The target is subunit D of the V-type proton ATPase from Aculeata, or possibly one domain of that subunit. The site is a mostly helical surface of nonpolar, polar and charged side chains, and the binder is a 72-residue protein with three helices.

Target sequence: MFEEIRVSPTQGSQSLMKSRLISAQKSHVLLKKKADTLLIQFKAVLVTLIENKFIIKEVMKEASFSLAEVKYITGSINQLVLQSEEGLDPFLYIGLARGGQQVLKVKQYYRKALELLIKLASLQSSFVTLEEHVAVTNRRVNALRYIIIPRLERTLTYIATELEEHEREETYRLKKVQARKRRTIPKITKNTGSRHMSDKKDIDDFDEDLLF

Starting binder: SVKESFQKNVKELARKLGFTPQLAAFLEEVADEFFDEFMEDLEKSGLGLTDEQIKELLKEMLDEVLEAVLSN

Modelled complex:
């Protein structure tokens, strides 16, 4: 895992990275809400696709049953034709029965199945579009959560550590300078004796803030 | 052949509906499944329809579906 190594550890860089982190966190919240909304819409389309496939299957079963009914009717017509003097074509009898409900019913069932297949194709377009949007949005959410925000956090930690180390070096240097001044200056006053707890000083960022 | 005629008519239907190539390919796939089931049902029915009668029936159904979709 690579950090942004070219970021100088300055207070300007720290402020910039904090601003970028806040912006990335806000983007993550908004994109997460968008991803959740898209997932709900995606699931709704998926349910509708499954329902349409089921309906198509049922309509095809009804169509097949309607054809079996026509076969039964054709058999009855063939028996009637054998009793009659006319050698009528069985398809002509089906044509005559086309004014009847059975032939129209068969055509209507298969036509309905075709219509549902075309509607399924239209839903497939919506499904593919939503699937792509969900995938893209989730990739962006995951990039923010697992890559960008952690990288900004590590960069801020690096900057803070370097700035803190510089402050320690300055504090230690000043402490040595003050200790040298006490050794070389004759001890005149009783007041210096009352400060022997200076070895247990609190590390007090508050005092440094007051100097700046 | 009947299947080739049906496939051609399905491609024309997809074009008339303004389908993208990807959507047209999906429609062609599900229409092939429909065709196979339809032809199996016709064979079981024993109606003895000729290839020309089957082509006409399928084309008629596709035209009716196109009209229904465009007129909605």
């Amino acid at each position: 895992m690579f950090e942004e190594i070219r970021v100088s550890p300055t207070q300007g860089s720290q402020s910039l990275m904090k601003s970028r982190l806040i912006s990335a966190q806000k983007s993550h919240v908004l994109l997460k809400k968008k991803a959740d909304t898209l997932l709900i819409q995606f699931k709704a389309v998926l349910v509708t696709l499954i329902e349409n496939k089921f309906i198509i299957k049922e309509v095809m079963k009804e169509a097949s049953f309607s054809l079996a009914e026509v076969k039964y009717i054709t058999g009855s017509i063939n028996q009637l034709v054998l009793q009659s003097e006319e050698g009528l074509d069985p398809f002509l009898y089906i044509g005559l029965a086309r004014g009847g409900q059975q032939v129209l019913k068969v055509k209507q069932y298969y036509r309905k199945a075709l219509e549902l297949l075309i509607k399924l194709a239209s839903l497939q377009s919506s499904f593919v579009t939503l699937e792509e949007h969900v995938a893209v949005t989730n990739r962006r959410v995951n990039a923010l959560r697992y890559i960008i925000i952690p990288r900004l956090e590590r960069t801020l930690t690096y900057i803070a550590t370097e700035l803190e180390e510089h402050e320690r070096e300055e504090t230690y240097r000043l402490k040595k300078v003050q200790a040298r001044k006490r050794r070389t200056i004759p001890k005149i006053t009783k007041n210096t004796g009352s400060r022997h707890m200076s070895d247990k000083k609190d590390i007090d960022d508050f005092d440094e803030d007051l100097l700046f | 052949s009947v299947k080739e005629s049906f496939q051609k008519n399905v491609k024309e239907l997809a074009r008339k509906l303004g389908f993208t190539p990807q959507l047209a390919a999906f429609l062609e796939e599900v229409a092939d499944e429909f065709f196979d089931e339809f032809m199996e049902d016709l064979e079981k029915s024993g109606l003895g329809l000729t290839d020309e009668q089957i082509k006409e029936l399928l084309k008629e159904m596709l035209d009716e579906v196109l009209e229904a979709v465009l007129s909605n």

All structures and binding effects described here are computed, not measured. Each variant is made from, and compared with, the template, meaning the best design up to that point.

The first variant combines L47M and L62Y and gives a large predicted loss. In the template, loop residue Leu47 brushes the target's Leu67, Val70 and Thr74, while Leu62 in helix 3 rests against target Leu114. The variant has no reliable modelled placement, and either edit could be responsible.

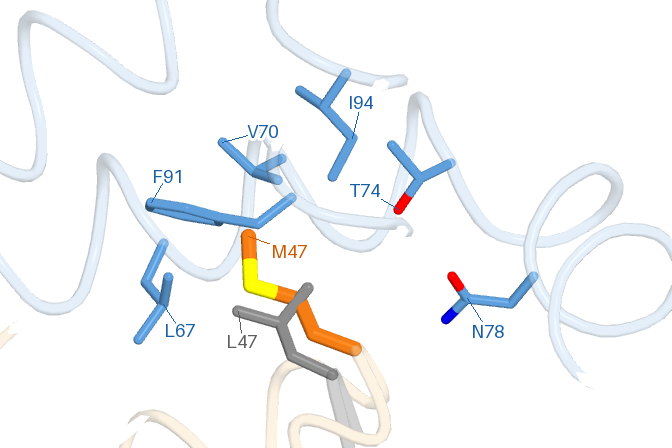
L47M near target Leu67, Val70 and Thr74, with the old side chain gray, the new one orange and target residues blue. In every panel, a dashed line is a polar contact in that particular model; some don't hold up in repeat predictions, and the text doesn't count them.

V65R, in helix 3, also brings a large predicted loss. The binder's valine nestles among target Arg111, Leu114, Glu115 and Ile118. Arginine could in principle pair with the glutamate, but no convincing complex forms, perhaps because a long cation fits poorly between nonpolar side chains and another arginine.

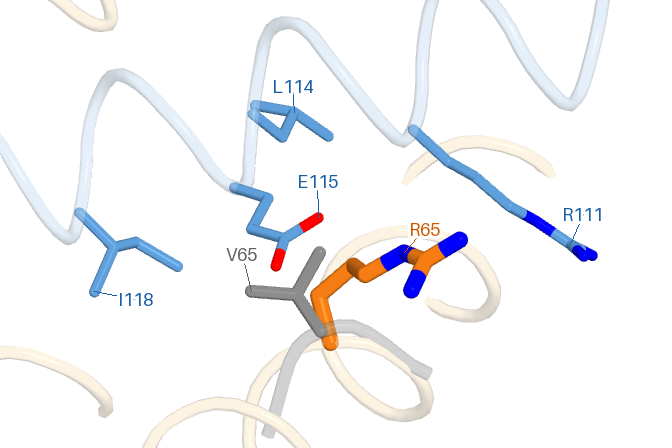
V65R among target Arg111, Leu114, Glu115 and Ile118.

F19M, in the binder's first loop, yields a predicted gain and enters the template. Phenylalanine lay against target Ala121, whereas methionine only grazes Ile118. Nearby, binder Leu23 gains target Ser122, binder Phe26 trades Leu120 for Ser125 and Val128, and binder Leu13 leaves Ile118. Removing the rigid ring may let helix 2 settle more favorably.

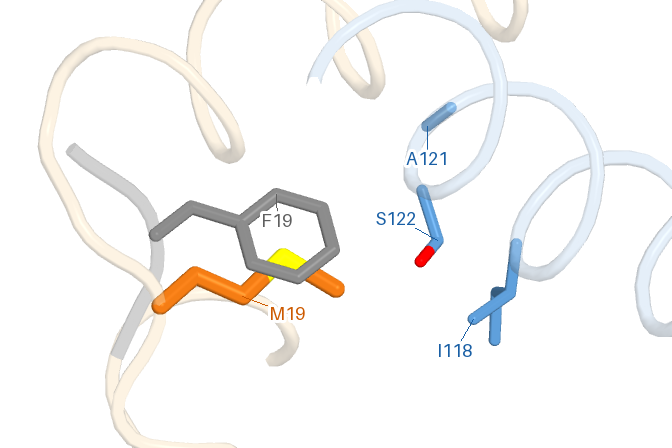
F19M beside target Ile118, Ala121 and Ser122.

With Q22T, in helix 2, predicted binding is essentially unchanged. Glutamine skims the target's Ser125 and Val128, and the shorter threonine skims only Ser125. Exchanging polar side chains at so marginal a contact appears to matter little, and the template keeps Gln22.

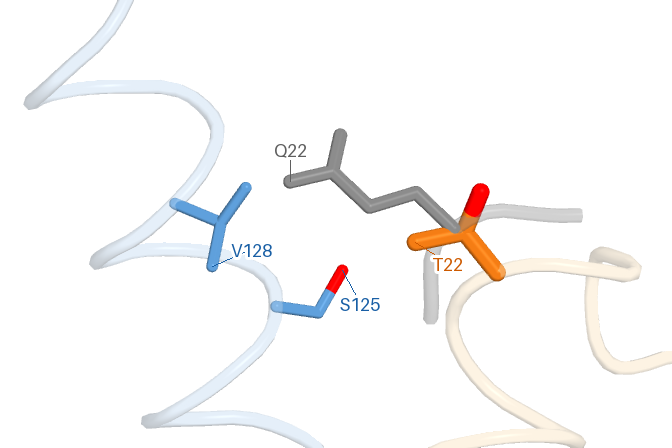
Q22T beside target Ser125 and Val128.

L62H produces a large predicted loss. The binder's leucine makes a hydrophobic contact with target Leu114, and with histidine the binder cannot be placed reliably. This lone edit shows that the position is sensitive, probably because a flat, polar ring is a poor substitute in aliphatic packing.

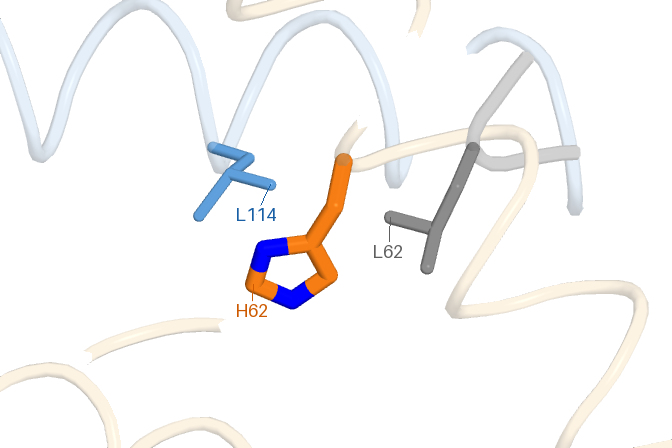
L62H opposite target Leu114.

Pairing L17A with F34L leads to a large predicted loss. Leu17, in helix 1, has only a glancing contact with target Ile118, but Phe34, in helix 2, sits among target Met60, Tyr110, Ala113, Leu114 and Leu117. No dependable complex emerges. Leucine may underfill that hydrophobic hollow, although the cost of shortening binder Leu17 cannot be separated out.

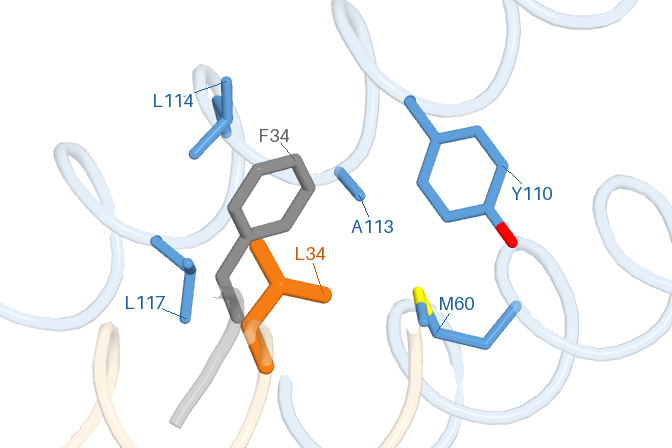
F34L among target Met60, Tyr110, Ala113, Leu114 and Leu117.

A large predicted loss also follows L27V with F34Y, both in helix 2. Valine keeps the leucine's contact with target Ala121 but gives up Ile118, and binder Phe26 parts from Ala121. Tyrosine retains the phenylalanine's neighbors and adds a hydrogen bond to the backbone of target Tyr110. Thinner packing, the cost of burying a hydroxyl, or both may outweigh that bond.

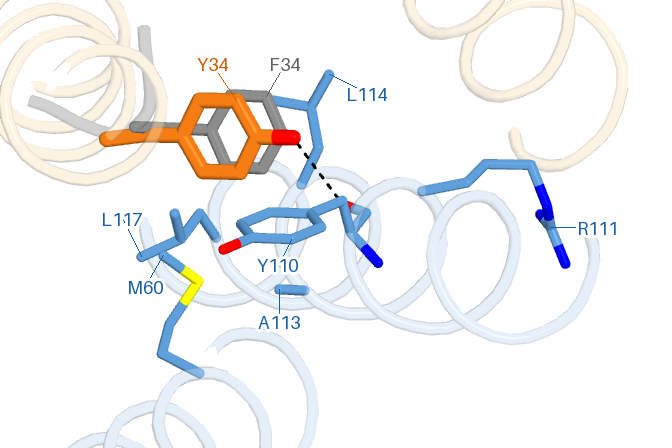
F34Y with target Met60, Tyr110, Leu114 and Leu117.

F6L, in helix 1, results in a large predicted loss. Phe6 hardly reaches target Leu114, yet with leucine there is no well-defined binding position. The direct contact does not explain this; the ring may instead support the binder's own core.

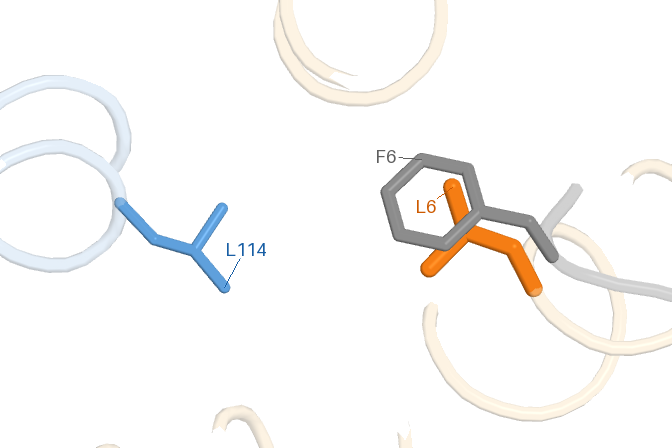
F6L near target Leu114.

M19T and F26Y together are predicted to be about neutral, and neither is kept. Threonine drops the loop's faint contact with target Ile118. In helix 2, tyrosine holds on to target Ala121 and Gln124 but not Ser125 or Val128, which suggests that these outer contacts are dispensable in this combination.

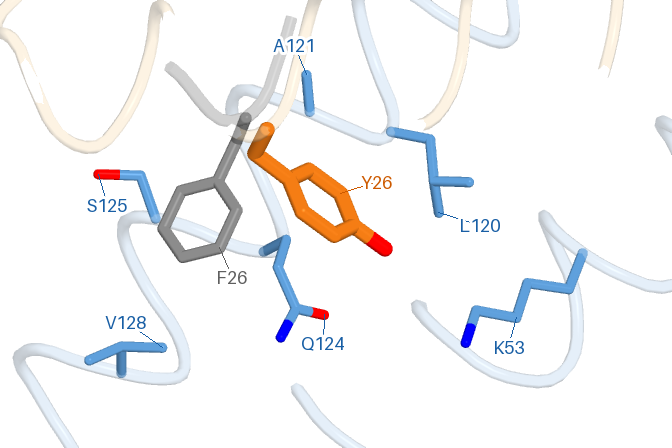
F26Y with target Ala121, Gln124, Ser125 and Val128.

For K44E with L62D, the outcome is a large predicted loss. Binder Lys44, in helix 2, makes a backbone hydrogen bond to target Lys71, which glutamate could in principle preserve. Aspartate, however, puts a charge where binder Leu62 met target Leu114. The variant offers no trustworthy complex to inspect, but the L62H result makes L62D the likelier cause.

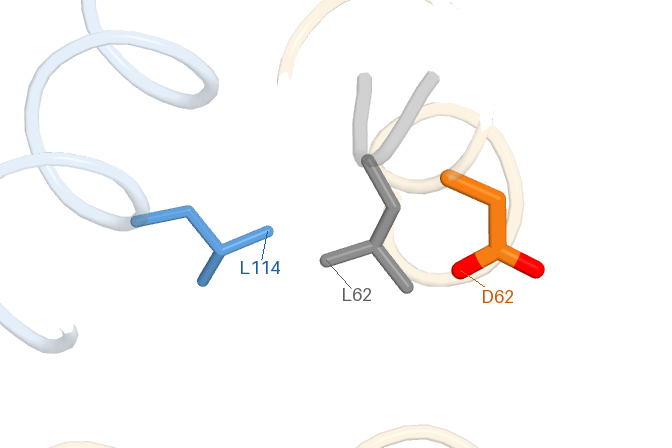
L62D opposite target Leu114.

M61E, in helix 3, incurs a large predicted loss. Methionine lies across the target's Tyr110 and Leu114, and with glutamate the binder finds no clear placement. A carboxylate pressed against this largely nonpolar surface would presumably shed water with little compensation.

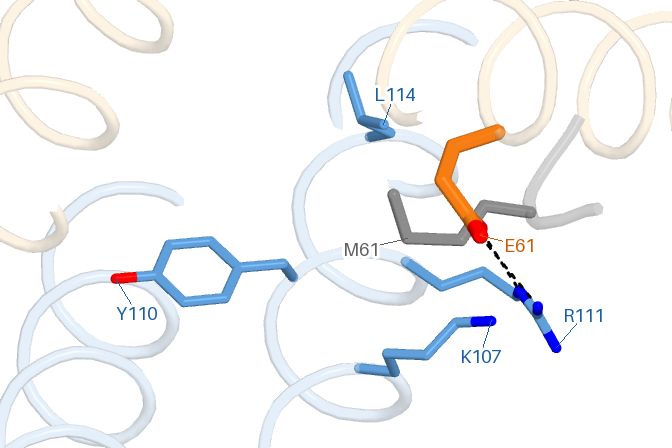
M61E among target Lys107, Tyr110, Arg111 and Leu114.

L57Y gives a predicted loss, though a less severe one. Leu57, in helix 3, has no persistent target contact in this template. Tyrosine reaches target Phe91 and Lys107 and hydrogen-bonds to the lysine's backbone. The added contacts leave the loss unexplained, a reminder that touching more of the target need not improve a design.

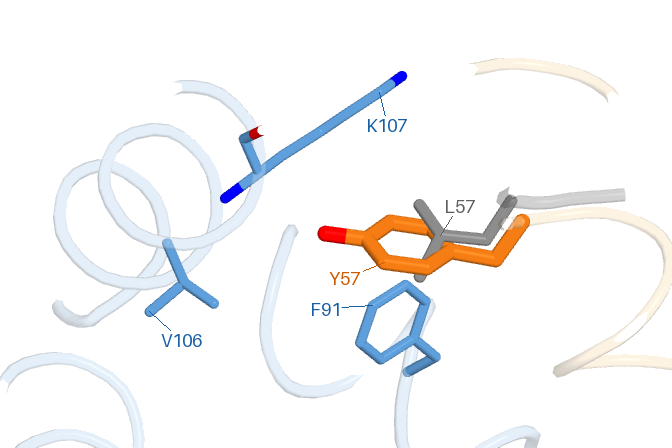
L57Y near target Phe91, Val106 and Lys107.

The loop edits M19I and L47K together cause a large predicted loss. Binder Met19 lightly touches target Ile118, while binder Leu47 now sits against target Val70 and Thr74. The variant's placement is uncertain. Lysine's charge may suit that patch poorly, but a penalty from the branched isoleucine is also possible.

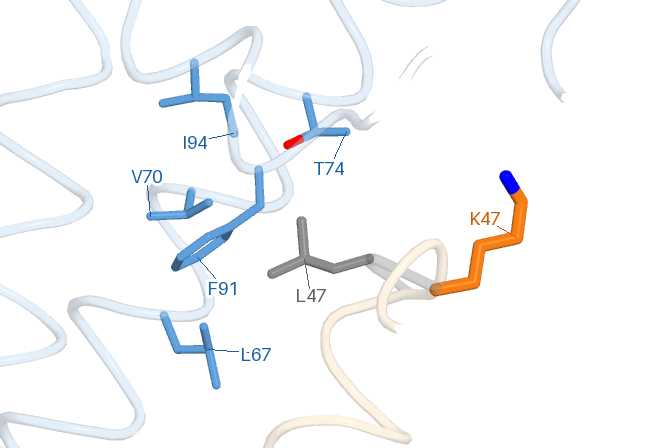
L47K, overlaid on the template's pose, near target Val70, Thr74 and Phe91.

V30L with K44Y, both in helix 2, earns a predicted gain, and both edits are carried forward. Where valine met only target Leu117, leucine also covers Leu120 and Ala121, and binder Leu27 now reaches Leu117 too. Tyr44 keeps the backbone hydrogen bond to target Lys71. Fuller hydrophobic packing at position 30 is the more plausible explanation, though the pair does not isolate it.

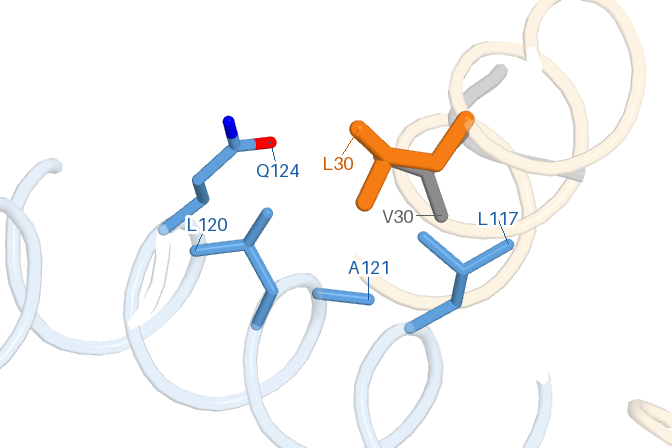
V30L facing target Leu117, Leu120, Ala121 and Gln124.

Little predicted change comes from F26T with L49V, and the template stands. Threonine retains target Ala121 and Gln124 while losing Ser125 and Val128, much as tyrosine did. In the second loop, valine firms up a light contact with target Phe91, but binder Leu47 loses that ring and binder Leu30 loses target Leu117. These shifts may offset one another.

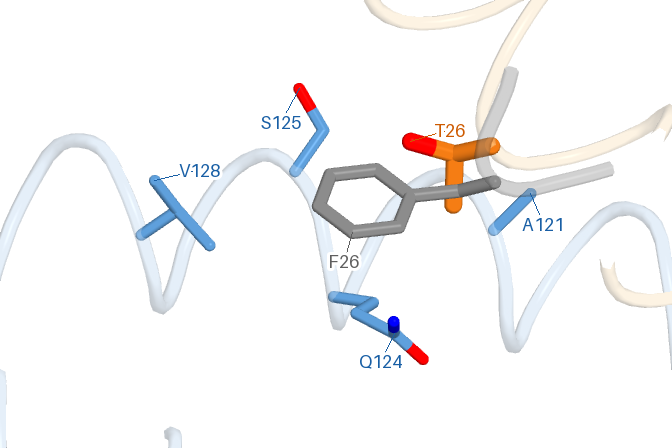
F26T with target Ala121, Gln124, Ser125 and Val128.

S45Q plus E64Y likewise leaves predicted binding level and is not adopted. In helix 2, glutamine extends serine's contact with target Leu67 to Ala68 and Lys71, and the backbone bonding to Lys71 moves from binder Tyr44 to Gln45 and Gly46. In helix 3, tyrosine stays against target Arg111 but forfeits glutamate's salt bridges to Lys107 and Arg111. Binder Glu60 picks up a bridge to Arg111, possibly compensating.

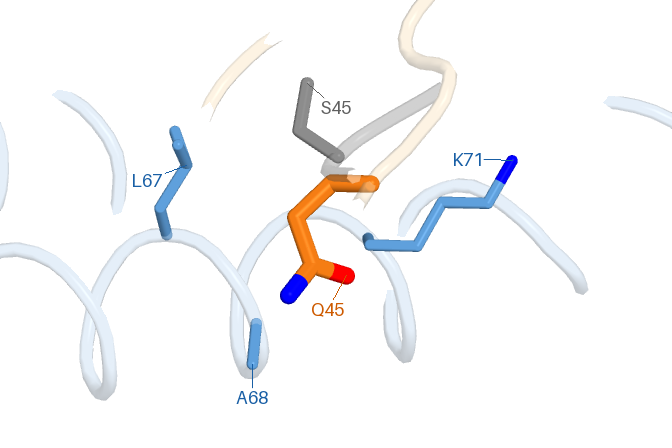
S45Q beside target Leu67, Ala68 and Lys71.

Combining L42F and Q53Y brings no appreciable predicted gain or loss, so neither is retained. In helix 2, phenylalanine engages target Leu67 and Tyr110, where leucine only brushed Leu67. In helix 3, tyrosine reaches target Pro90 and Phe91, where glutamine had no lasting partner. The additions may be balanced by binder Tyr44 losing its bond to target Lys71 and binder Leu47 leaving Phe91.

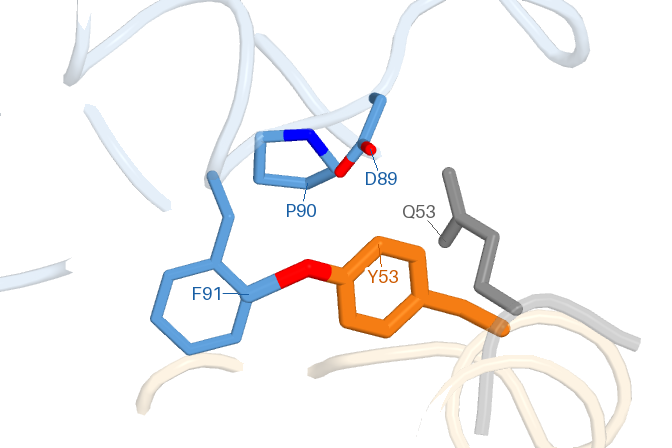
Q53Y near target Asp89, Pro90 and Phe91.

L23Q with L30F, both in helix 2, delivers a predicted gain and becomes the template. Glutamine keeps target Ser122 but releases Ala121, while phenylalanine covers target Leu117, Leu120 and Ala121 and extends to Gln124. Binder Leu17 and Met19 close onto target Ile118, and binder Gln22 onto Ser125. A broader nonpolar face at position 30 and a polar neighbor for Ser122 could each contribute.

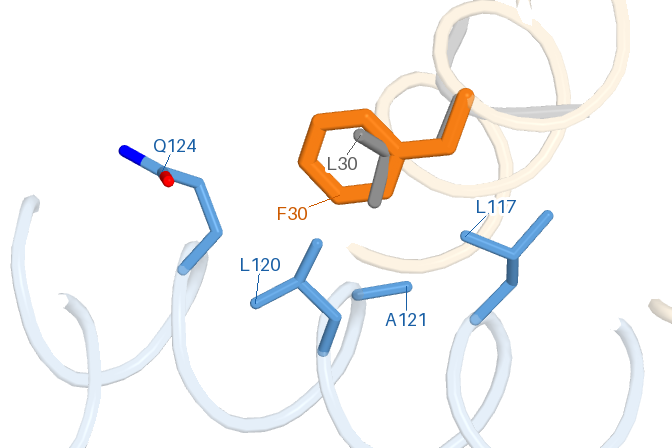
L30F facing target Leu117, Leu120, Ala121 and Gln124.

This variant is the best overall. It differs from the starting binder by F19M, L23Q, V30F and K44Y, which together give a large predicted gain and a confidently modelled interface.

Final binder: SVKESFQKNVKELARKLGMTPQQAAFLEEFADEFFDEFMEDLEYSGLGLTDEQIKELLKEMLDEVLEAVLSN

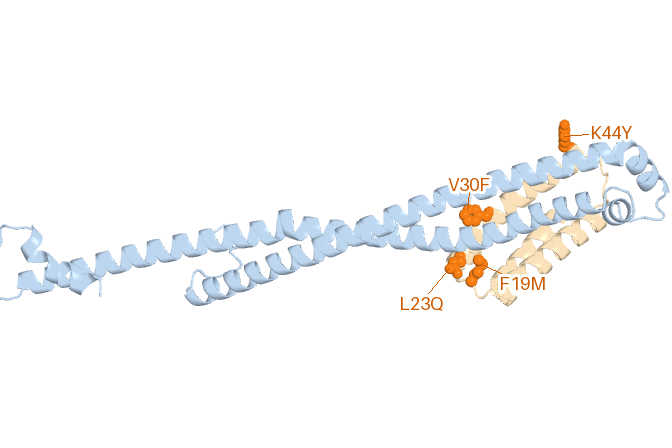
The final complex, with the target pale blue, the binder pale orange and side chains that differ from the start as orange spheres.

The predictions favor a binder that lays helices 2 and 3 over the target's hydrophobic stripe of Tyr110, Leu114, Leu117, Ile118 and Ala121. On helix 2, they favor phenylalanine at 34, leucine at 27 and a large nonpolar side chain at 30, although that evidence comes from paired edits. On helix 3, single edits support keeping the nonpolar Met61, Leu62 and Val65. Binder Phe6 is worth preserving despite its slight contact, and methionine is preferred to phenylalanine at 19.

Around this center, binder Asp41 hydrogen-bonds to target Ser64 and Tyr110, an interaction no variant tests, and binder Glu60 and Glu64 complement the target's Lys107 and Arg111. Binder positions 22, 26, 42, 45, 49, 53 and 64 accept the replacements tried, mostly in pairs, without predicted benefit. What the predictions discourage is charge or polarity at 61, 62 and 65, tyrosine at 57 and, less certainly, replacing Leu47 or Phe34. They favor close nonpolar packing along the stripe over simply adding hydrogen bonds or contacts at its rim.